Design review of a minibinder against a cyanobacterial XisI-like protein

A phenylalanine in a target loop sits at the centre of this site, touched by both of the binder's contacting helices. The target is the XisI-like fdxN element excision controlling factor protein from Cyanophyceae, and the binder is a 76-residue miniprotein. All structures and outcomes here are model predictions, and none has been measured.

Target sequence: METLTYKQLIQDIIQNYADKHPQNQPIETQIVFDPQNHHYLLLYVGWEGEKQIYGCPIHVDIKDNKFWIQRDFTEEGIASQLLEAGVSKENIVLGFRSPFNRQFTDFAAS

Starting binder sequence: SRPRFFFEMFQLHDELGGRPTDEVYDVLDGAARYLRTGDRSFARAAIELLERLAREHPEDAAVFRRMIRAVERLMQ

Computed backbone of the complex, before any changes:
Amino acid sequence: METLTYKQLIQDIIQNYADKHPQNQPIETQIVFDPQNHHYLLLYVGWEGEKQIYGCPIHVDIKDNKFWIQRDFTEEGIASQLLEAGVSKENIVLGFRSPFNRQFTDFAAS
Amino acid sequence: SRPRFFFEMFQLHDELGGRPTDEVYDVLDGAARYLRTGDRSFARAAIELLERLAREHPEDAAVFRRMIRAVERLMQ
């Protein structure tokens, strides 16, 4: 039950981010959702001048009924949005932090 | 402006090969706190961290200095 709600929640958060932060051509925002394997990504793909842009500013996994935030280059913060939606901090892992440094956050270590 | 800053930081972190990860996220957090509160001390702390990183990683110092300039532009 909670995992199905979690899937919908993270997809909504990422879609809303994409809607609020459109990139100018020739940079494309690509959303990649894999709910079967629990990967939720937003990528930038394209060009800025002669520099190719390719990378993933947002990557969230759902593992063992917890959100793993693997990358988060948003001002709003994915963890903050999850908290505001009622997700307990024990179900949020800052995956972009080293395992050692996760111990010193308000969120789960694993 | 603010979306541009986070996009720039994403690009600059990618130029570093995703390292050092924890410290770059501390910079992002400091910038976000500054933007939310107006308290310049958060942005100043982010700059100090980037200055330390430039000293500790001279091979990447040019990228860290570009990150410093991005934070300074937010403070304008």

That phenylalanine is target F73. Binder F6, M9, F10 and H13 on helix 1 surround it, along with Y25 and L28 on helix 2. Nearby, binder F7 and F10 cover a nonpolar patch around target Y44, while binder D22 and D26 pair with target R97. Each variant is built on the running best, initially the starting design, and compared with it.

L35Q changes a helix 2 leucine that rests against target E75. For this variant, the predicted strength of binding shrinks. The glutamine hardly reaches E75. Leucine may suit the nonpolar stem of the glutamate side chain better than a polar amide does.

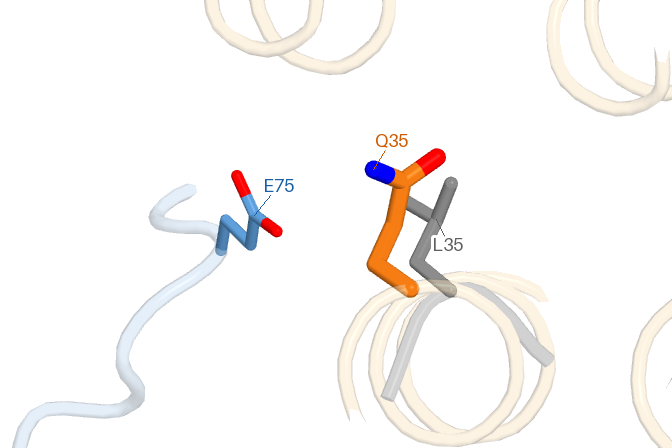
L35Q beside target E75, with the old side chain in gray, the new one in orange and target residues in blue. These views use one predicted model apiece and draw its polar contacts as dashes; a bond that most other predictions lack is treated as absent in the text.

F6M replaces the helix 1 ring that lies across target F73, T74 and E75. With methionine in place, the binder is expected to bind less well. The same residues remain in contact, so the loss may reflect a flexible chain covering this loop less effectively than a flat ring.

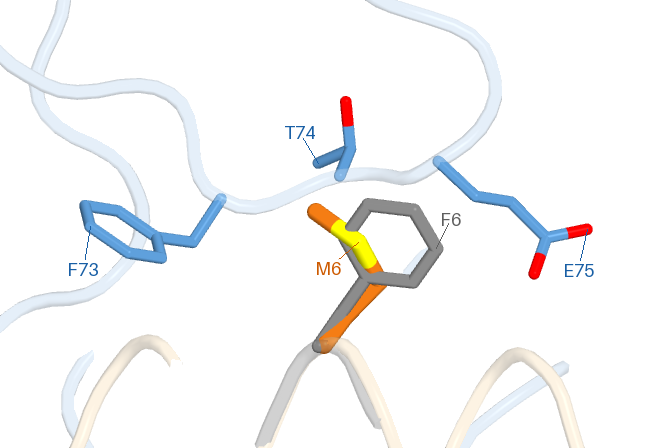
F6M with target F73, T74 and E75.

Q11L/H13Y alters helix 1, where Q11 hydrogen-bonds to target E48 and touches I53, and H13 leans on target F73. The pair probably makes no difference to predicted binding. L11 keeps I53 but gives up the hydrogen bond, Y13 reaches target R71 as well as F73, and binder M9 leaves F73. Either both edits are tolerated or their effects cancel.

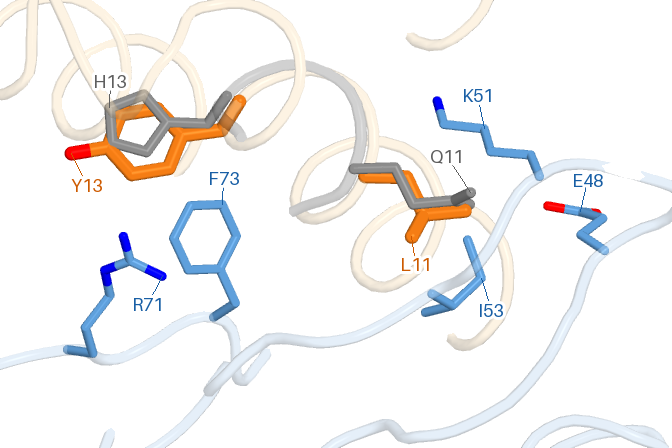
Q11L/H13Y with target E48, K51, I53, R71 and F73.

R2H removes an arginine in the binder's N-terminal loop that forms a salt bridge with target E75. The variant is predicted to bind more avidly than the running best. H2 lies against E75 and hydrogen-bonds to it, including through its own backbone. This close fit may be worth more than an exposed charge pair on a long, mobile side chain. R2H is carried forward.

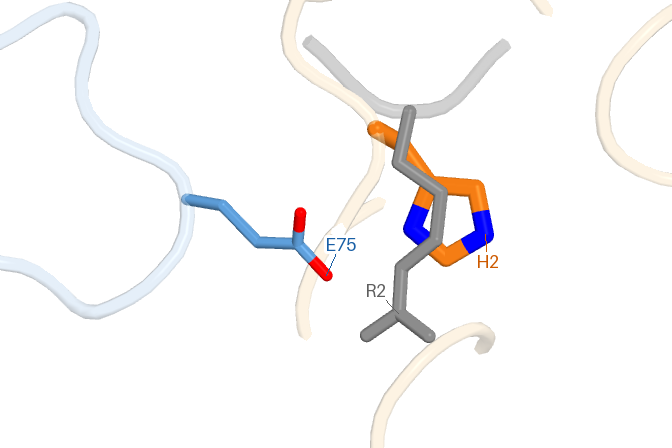
R2H beside target E75.

L35Y puts an aromatic ring in place of the leucine contacting target E75. In the model, this variant seems to bind less strongly than the running best. Y35 only grazes E75, and binder H2 no longer nestles against it, although binder E15 and V24 gain contact with target K51 and F73, respectively. Like glutamine, tyrosine apparently cannot reproduce the leucine's fit.

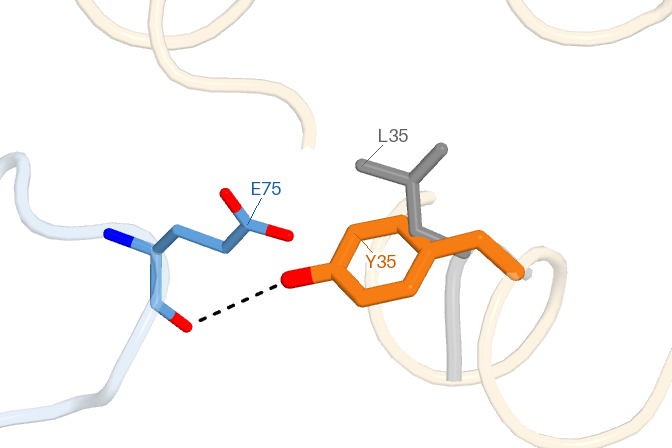
L35Y beside target E75.

D22S/L28G changes helix 2 in two places. D22 forms a salt bridge with target R97 and hydrogen-bonds to R97, S98 and N101, while L28 touches target F73. The predicted strength of binding shrinks sharply. S22 makes only faint contact, G28 has no lasting contact, and binder Y25 loses its hydrogen bond to the backbone of target D72. A new salt bridge from binder D14 to target R71 evidently does not compensate. Either edit could be responsible, and glycine may also loosen the helix.

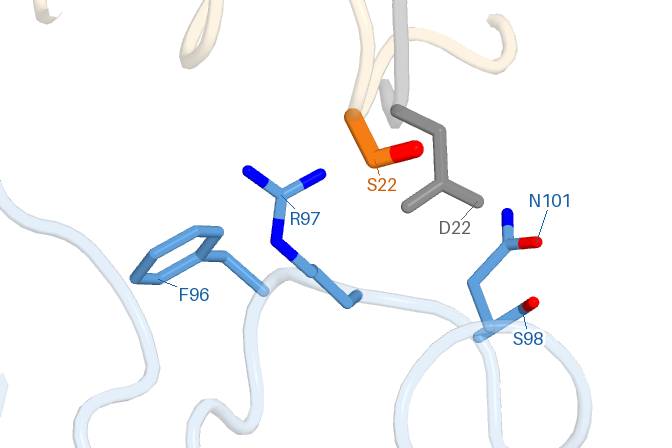
D22S with target F96, R97, S98 and N101.

F6I substitutes a branched aliphatic side chain for the ring on target F73, T74 and E75. With it in place, the binder is expected to bind much worse. I6 touches the same residues, while binder M9 loses F73 and binder F7 gains target Q23. As with methionine, hydrophobicity alone seems insufficient, and branching near the backbone may make the fit poorer still.

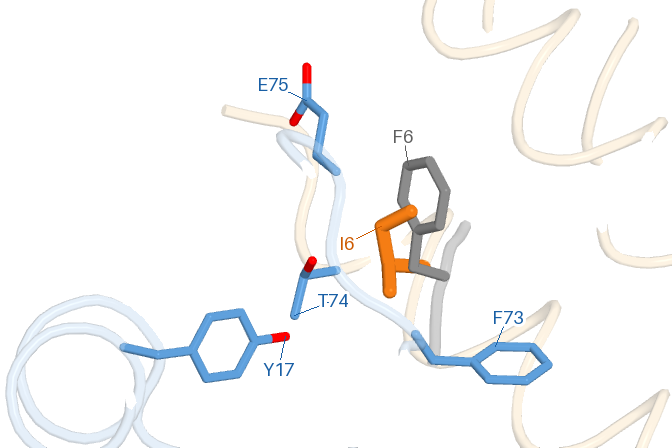
F6I with target Y17, F73, T74 and E75.

S1H/Q11K edits the first residue, which just brushes target H21 and E75, and the glutamine that contacts target E48 and I53. Predicted binding is probably unchanged. H1 stays peripheral, and K11 forms a salt bridge with E48 while retaining I53. Binder D22 loses its hydrogen bonds to target S98. The added charge pair brings no evident net benefit, perhaps because it is exposed to water.

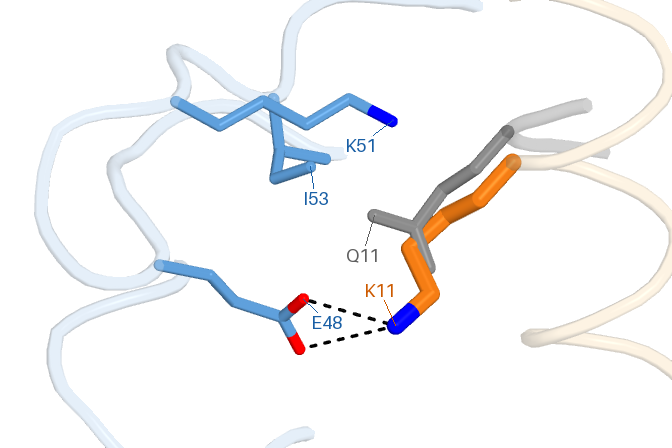
Q11K with target E48, K51 and I53.

D22T/R66D replaces the aspartate bound to target R97, S98 and N101, together with a helix 4 arginine that sits near the like charge of target K51. This variant is predicted to bind less avidly than the running best. T22 only skims the aspartate's partners, D66 makes no lasting contact, and binder F7 loses target I27. Losing the aspartate's network plausibly outweighs any relief of repulsion, though the two edits are not separated.

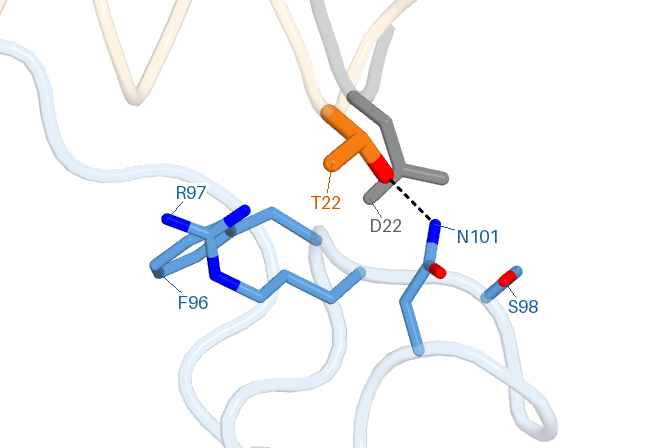
D22T with target F96, R97, S98 and N101.

F6N places a small polar amide where the ring covers target F73, T74 and E75. The modelled variant seems to bind far less strongly than the running best. N6 keeps those neighbours and adds hydrogen bonds to target Y17 and E75, but binder D22 loses some of its hold on target R97 and S98. The new bonds probably cannot repay the loss of a broad nonpolar face.

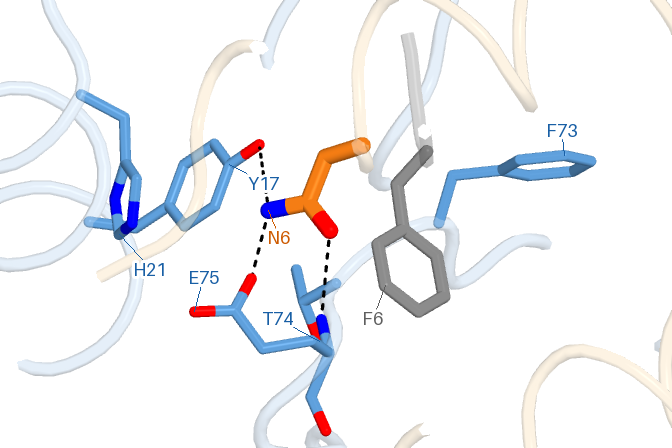
F6N with target Y17, H21, F73, T74 and E75.

D22K reverses the charge of the residue paired with target R97 and hydrogen-bonded to S98 and N101. The predicted strength of binding falls steeply. K22 still touches N101, but the polar network is gone and a positive charge now sits beside R97. Binder F7 and Q11 also lose target I27 and I53, respectively. This single edit shows that position 22 matters in itself, and suggests that the aspartate serves as an anchor.

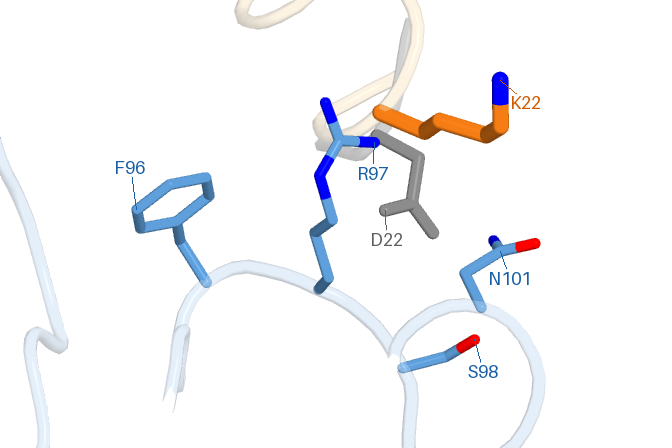
D22K with target F96, R97, S98 and N101.

L28Y enlarges the helix 2 leucine that meets target F73. With tyrosine there, the binder is expected to bind much worse. Y28 keeps F73, reaches target T74 and hydrogen-bonds to its backbone, while binder Y25 loses its packing against target D72. The added contacts do not explain the result, but the ring may crowd its neighbours around F73.

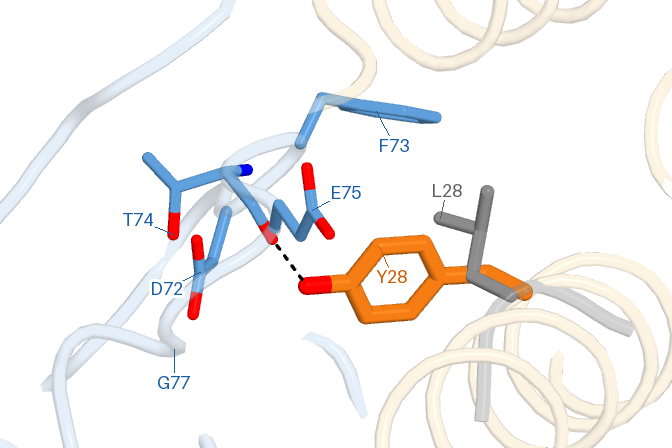
L28Y with target D72, F73, T74, E75 and G77.

R36K swaps a helix 2 arginine that has no lasting contact with the target. It probably makes no difference to predicted binding. The lysine also stays clear of the target and preserves the charge, so little changes at the interface.

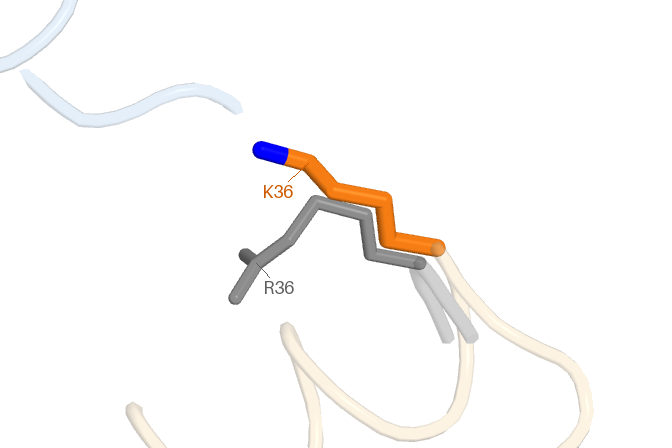
R36K, with no target residue close enough to be drawn.

P3S/F6Y edits the helix 1 proline that touches target H21 and the ring on target F73, T74 and E75. The variant is predicted to bind about as well as the running best. S3 hydrogen-bonds to H21, and Y6 keeps the phenylalanine's contacts. Elsewhere, gains such as the salt bridge from binder D14 to target R71 accompany losses such as the bond from binder Q11 to target E48. The result fits a preference for an aromatic ring at position 6, although the serine could mask an effect.

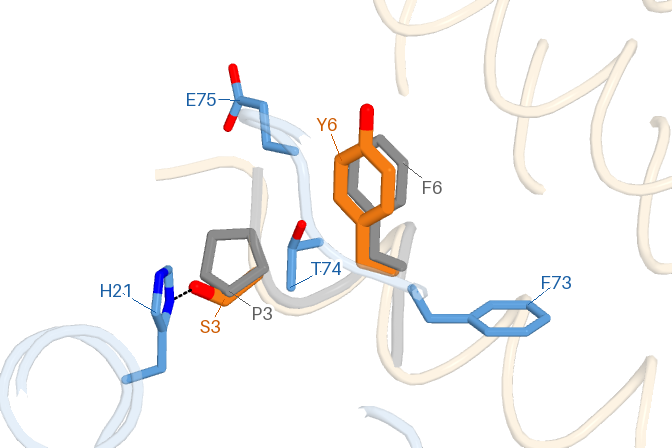
P3S/F6Y with target H21, F73, T74 and E75.

P3D/F6W changes the same proline at target H21 and the same ring over target F73, T74 and E75. In the model, it seems to bind more strongly than the running best. D3 both touches and hydrogen-bonds to H21. W6 lies on T74 and E75 and hydrogen-bonds to E75, without the F73 contact. Binder H2 loses its backbone bond to E75, and binder Q11 its bond to target E48. Tryptophan offers a broad face with a hydrogen-bond donor, and aspartate generally suits the start of a helix, so either could contribute. Both edits are carried forward.

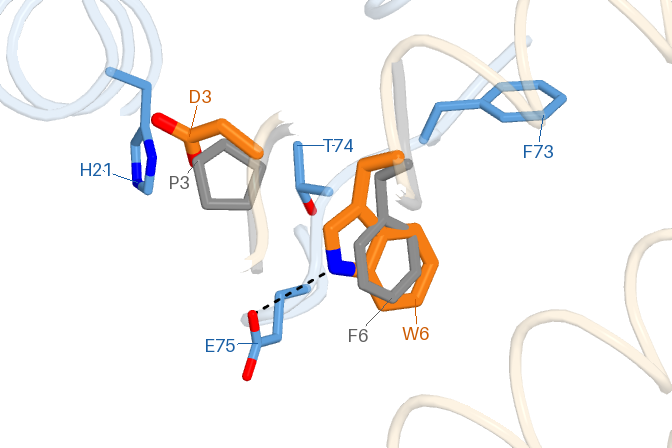
P3D/F6W with target H21, F73, T74 and E75.

Y25W replaces the helix 2 tyrosine that lies against target D72, F73 and F96 and hydrogen-bonds to the D72 backbone. The predicted strength of binding persists. W25 keeps those neighbours without the hydrogen bond, while binder W6, M9 and D22 each shed some packing. Aromatic coverage may matter more here than the hydroxyl. The running best keeps Y25.

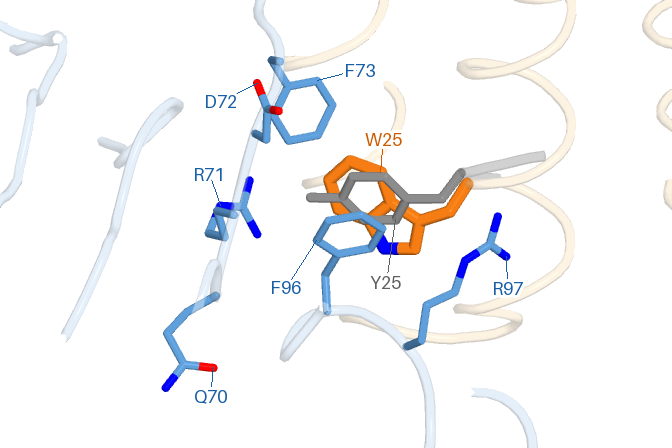
Y25W with target Q70, R71, D72, F73, F96 and R97.

L28F puts a phenyl ring in place of the leucine against target F73. With this edit, the binder is expected to bind less well. F28 still touches F73, but binder M9 loses that residue, W6 loses target T74, and Y25 loses its bond to the backbone of target D72. Together with the tyrosine result, this suggests too little room for a ring.

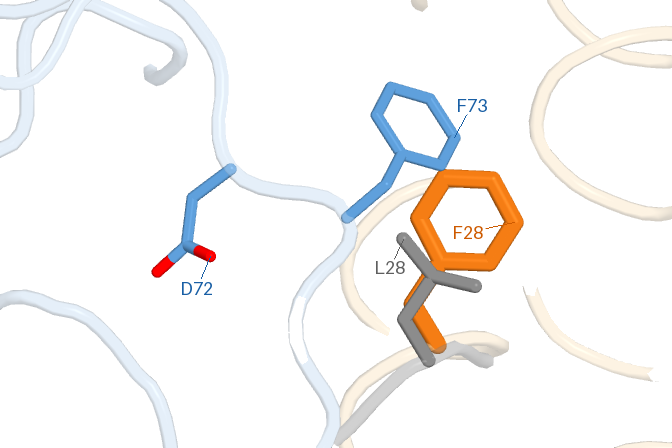
L28F with target D72 and F73.

F10M replaces the helix 1 ring that sits among target Y44, G55, C56, P57 and F73. It probably improves binding, according to the prediction. M10 keeps all these contacts and binder W6 regains F73, while binder M9 loses F73 and Y25 loses packing on target D72. A flexible side chain may follow this uneven surface better and let the tryptophan settle, though the contacts alone do not establish that. F10M is carried forward.

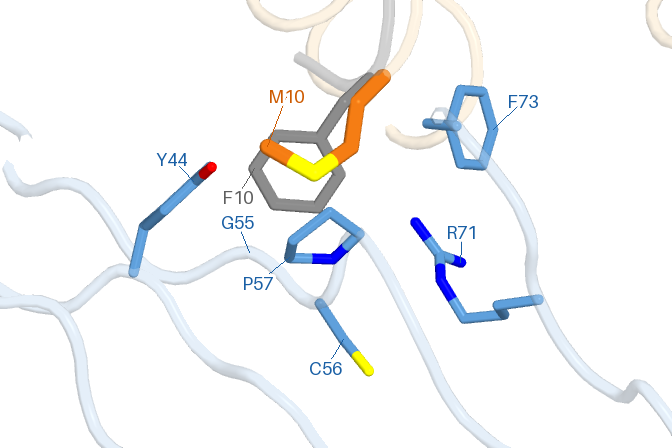
F10M with target Y44, G55, C56, P57, R71 and F73.

The best design overall is R2H/P3D/F6W/F10M. It is predicted to bind far better than the starting design, and its interface is modelled with confidence.

Final binder sequence: SHDRFWFEMMQLHDELGGRPTDEVYDVLDGAARYLRTGDRSFARAAIELLERLAREHPEDAAVFRRMIRAVERLMQ

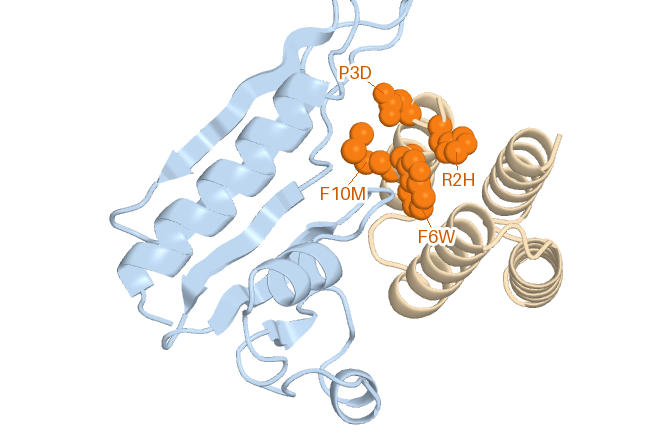
The final complex, with the target in pale blue, the binder in pale orange and the side chains that differ from the start as orange spheres.

The predictions favor a closely fitted nonpolar surround for target F73, with polar anchors on either side. Binder position 6 does best with an aromatic ring, and tryptophan paired with D3 at target H21 is the preferred combination. Methionine is favored over phenylalanine at position 10, and either tyrosine or tryptophan serves at 25. Leucine is preferred at 28 and 35. On the polar flanks, the predictions favor histidine at position 2 against target E75, and aspartate at 22 against target R97, S98 and N101.

Binder positions 1, 11 and 13 appear tolerant, though they are changed only in pairs, and 36 accepts lysine. Binder F7 and the salt bridges from R4, D14, E15 and D26 belong to the final interface but remain untested, and R66 still sits near the like charge of target K51. The predictions argue against non-aromatic residues at 6, rings at 28, glutamine or tyrosine at 35, and giving up D22, especially for a positive charge. Extra hydrogen bonds at 6 or 28 are not expected to make up for a side chain of the wrong shape.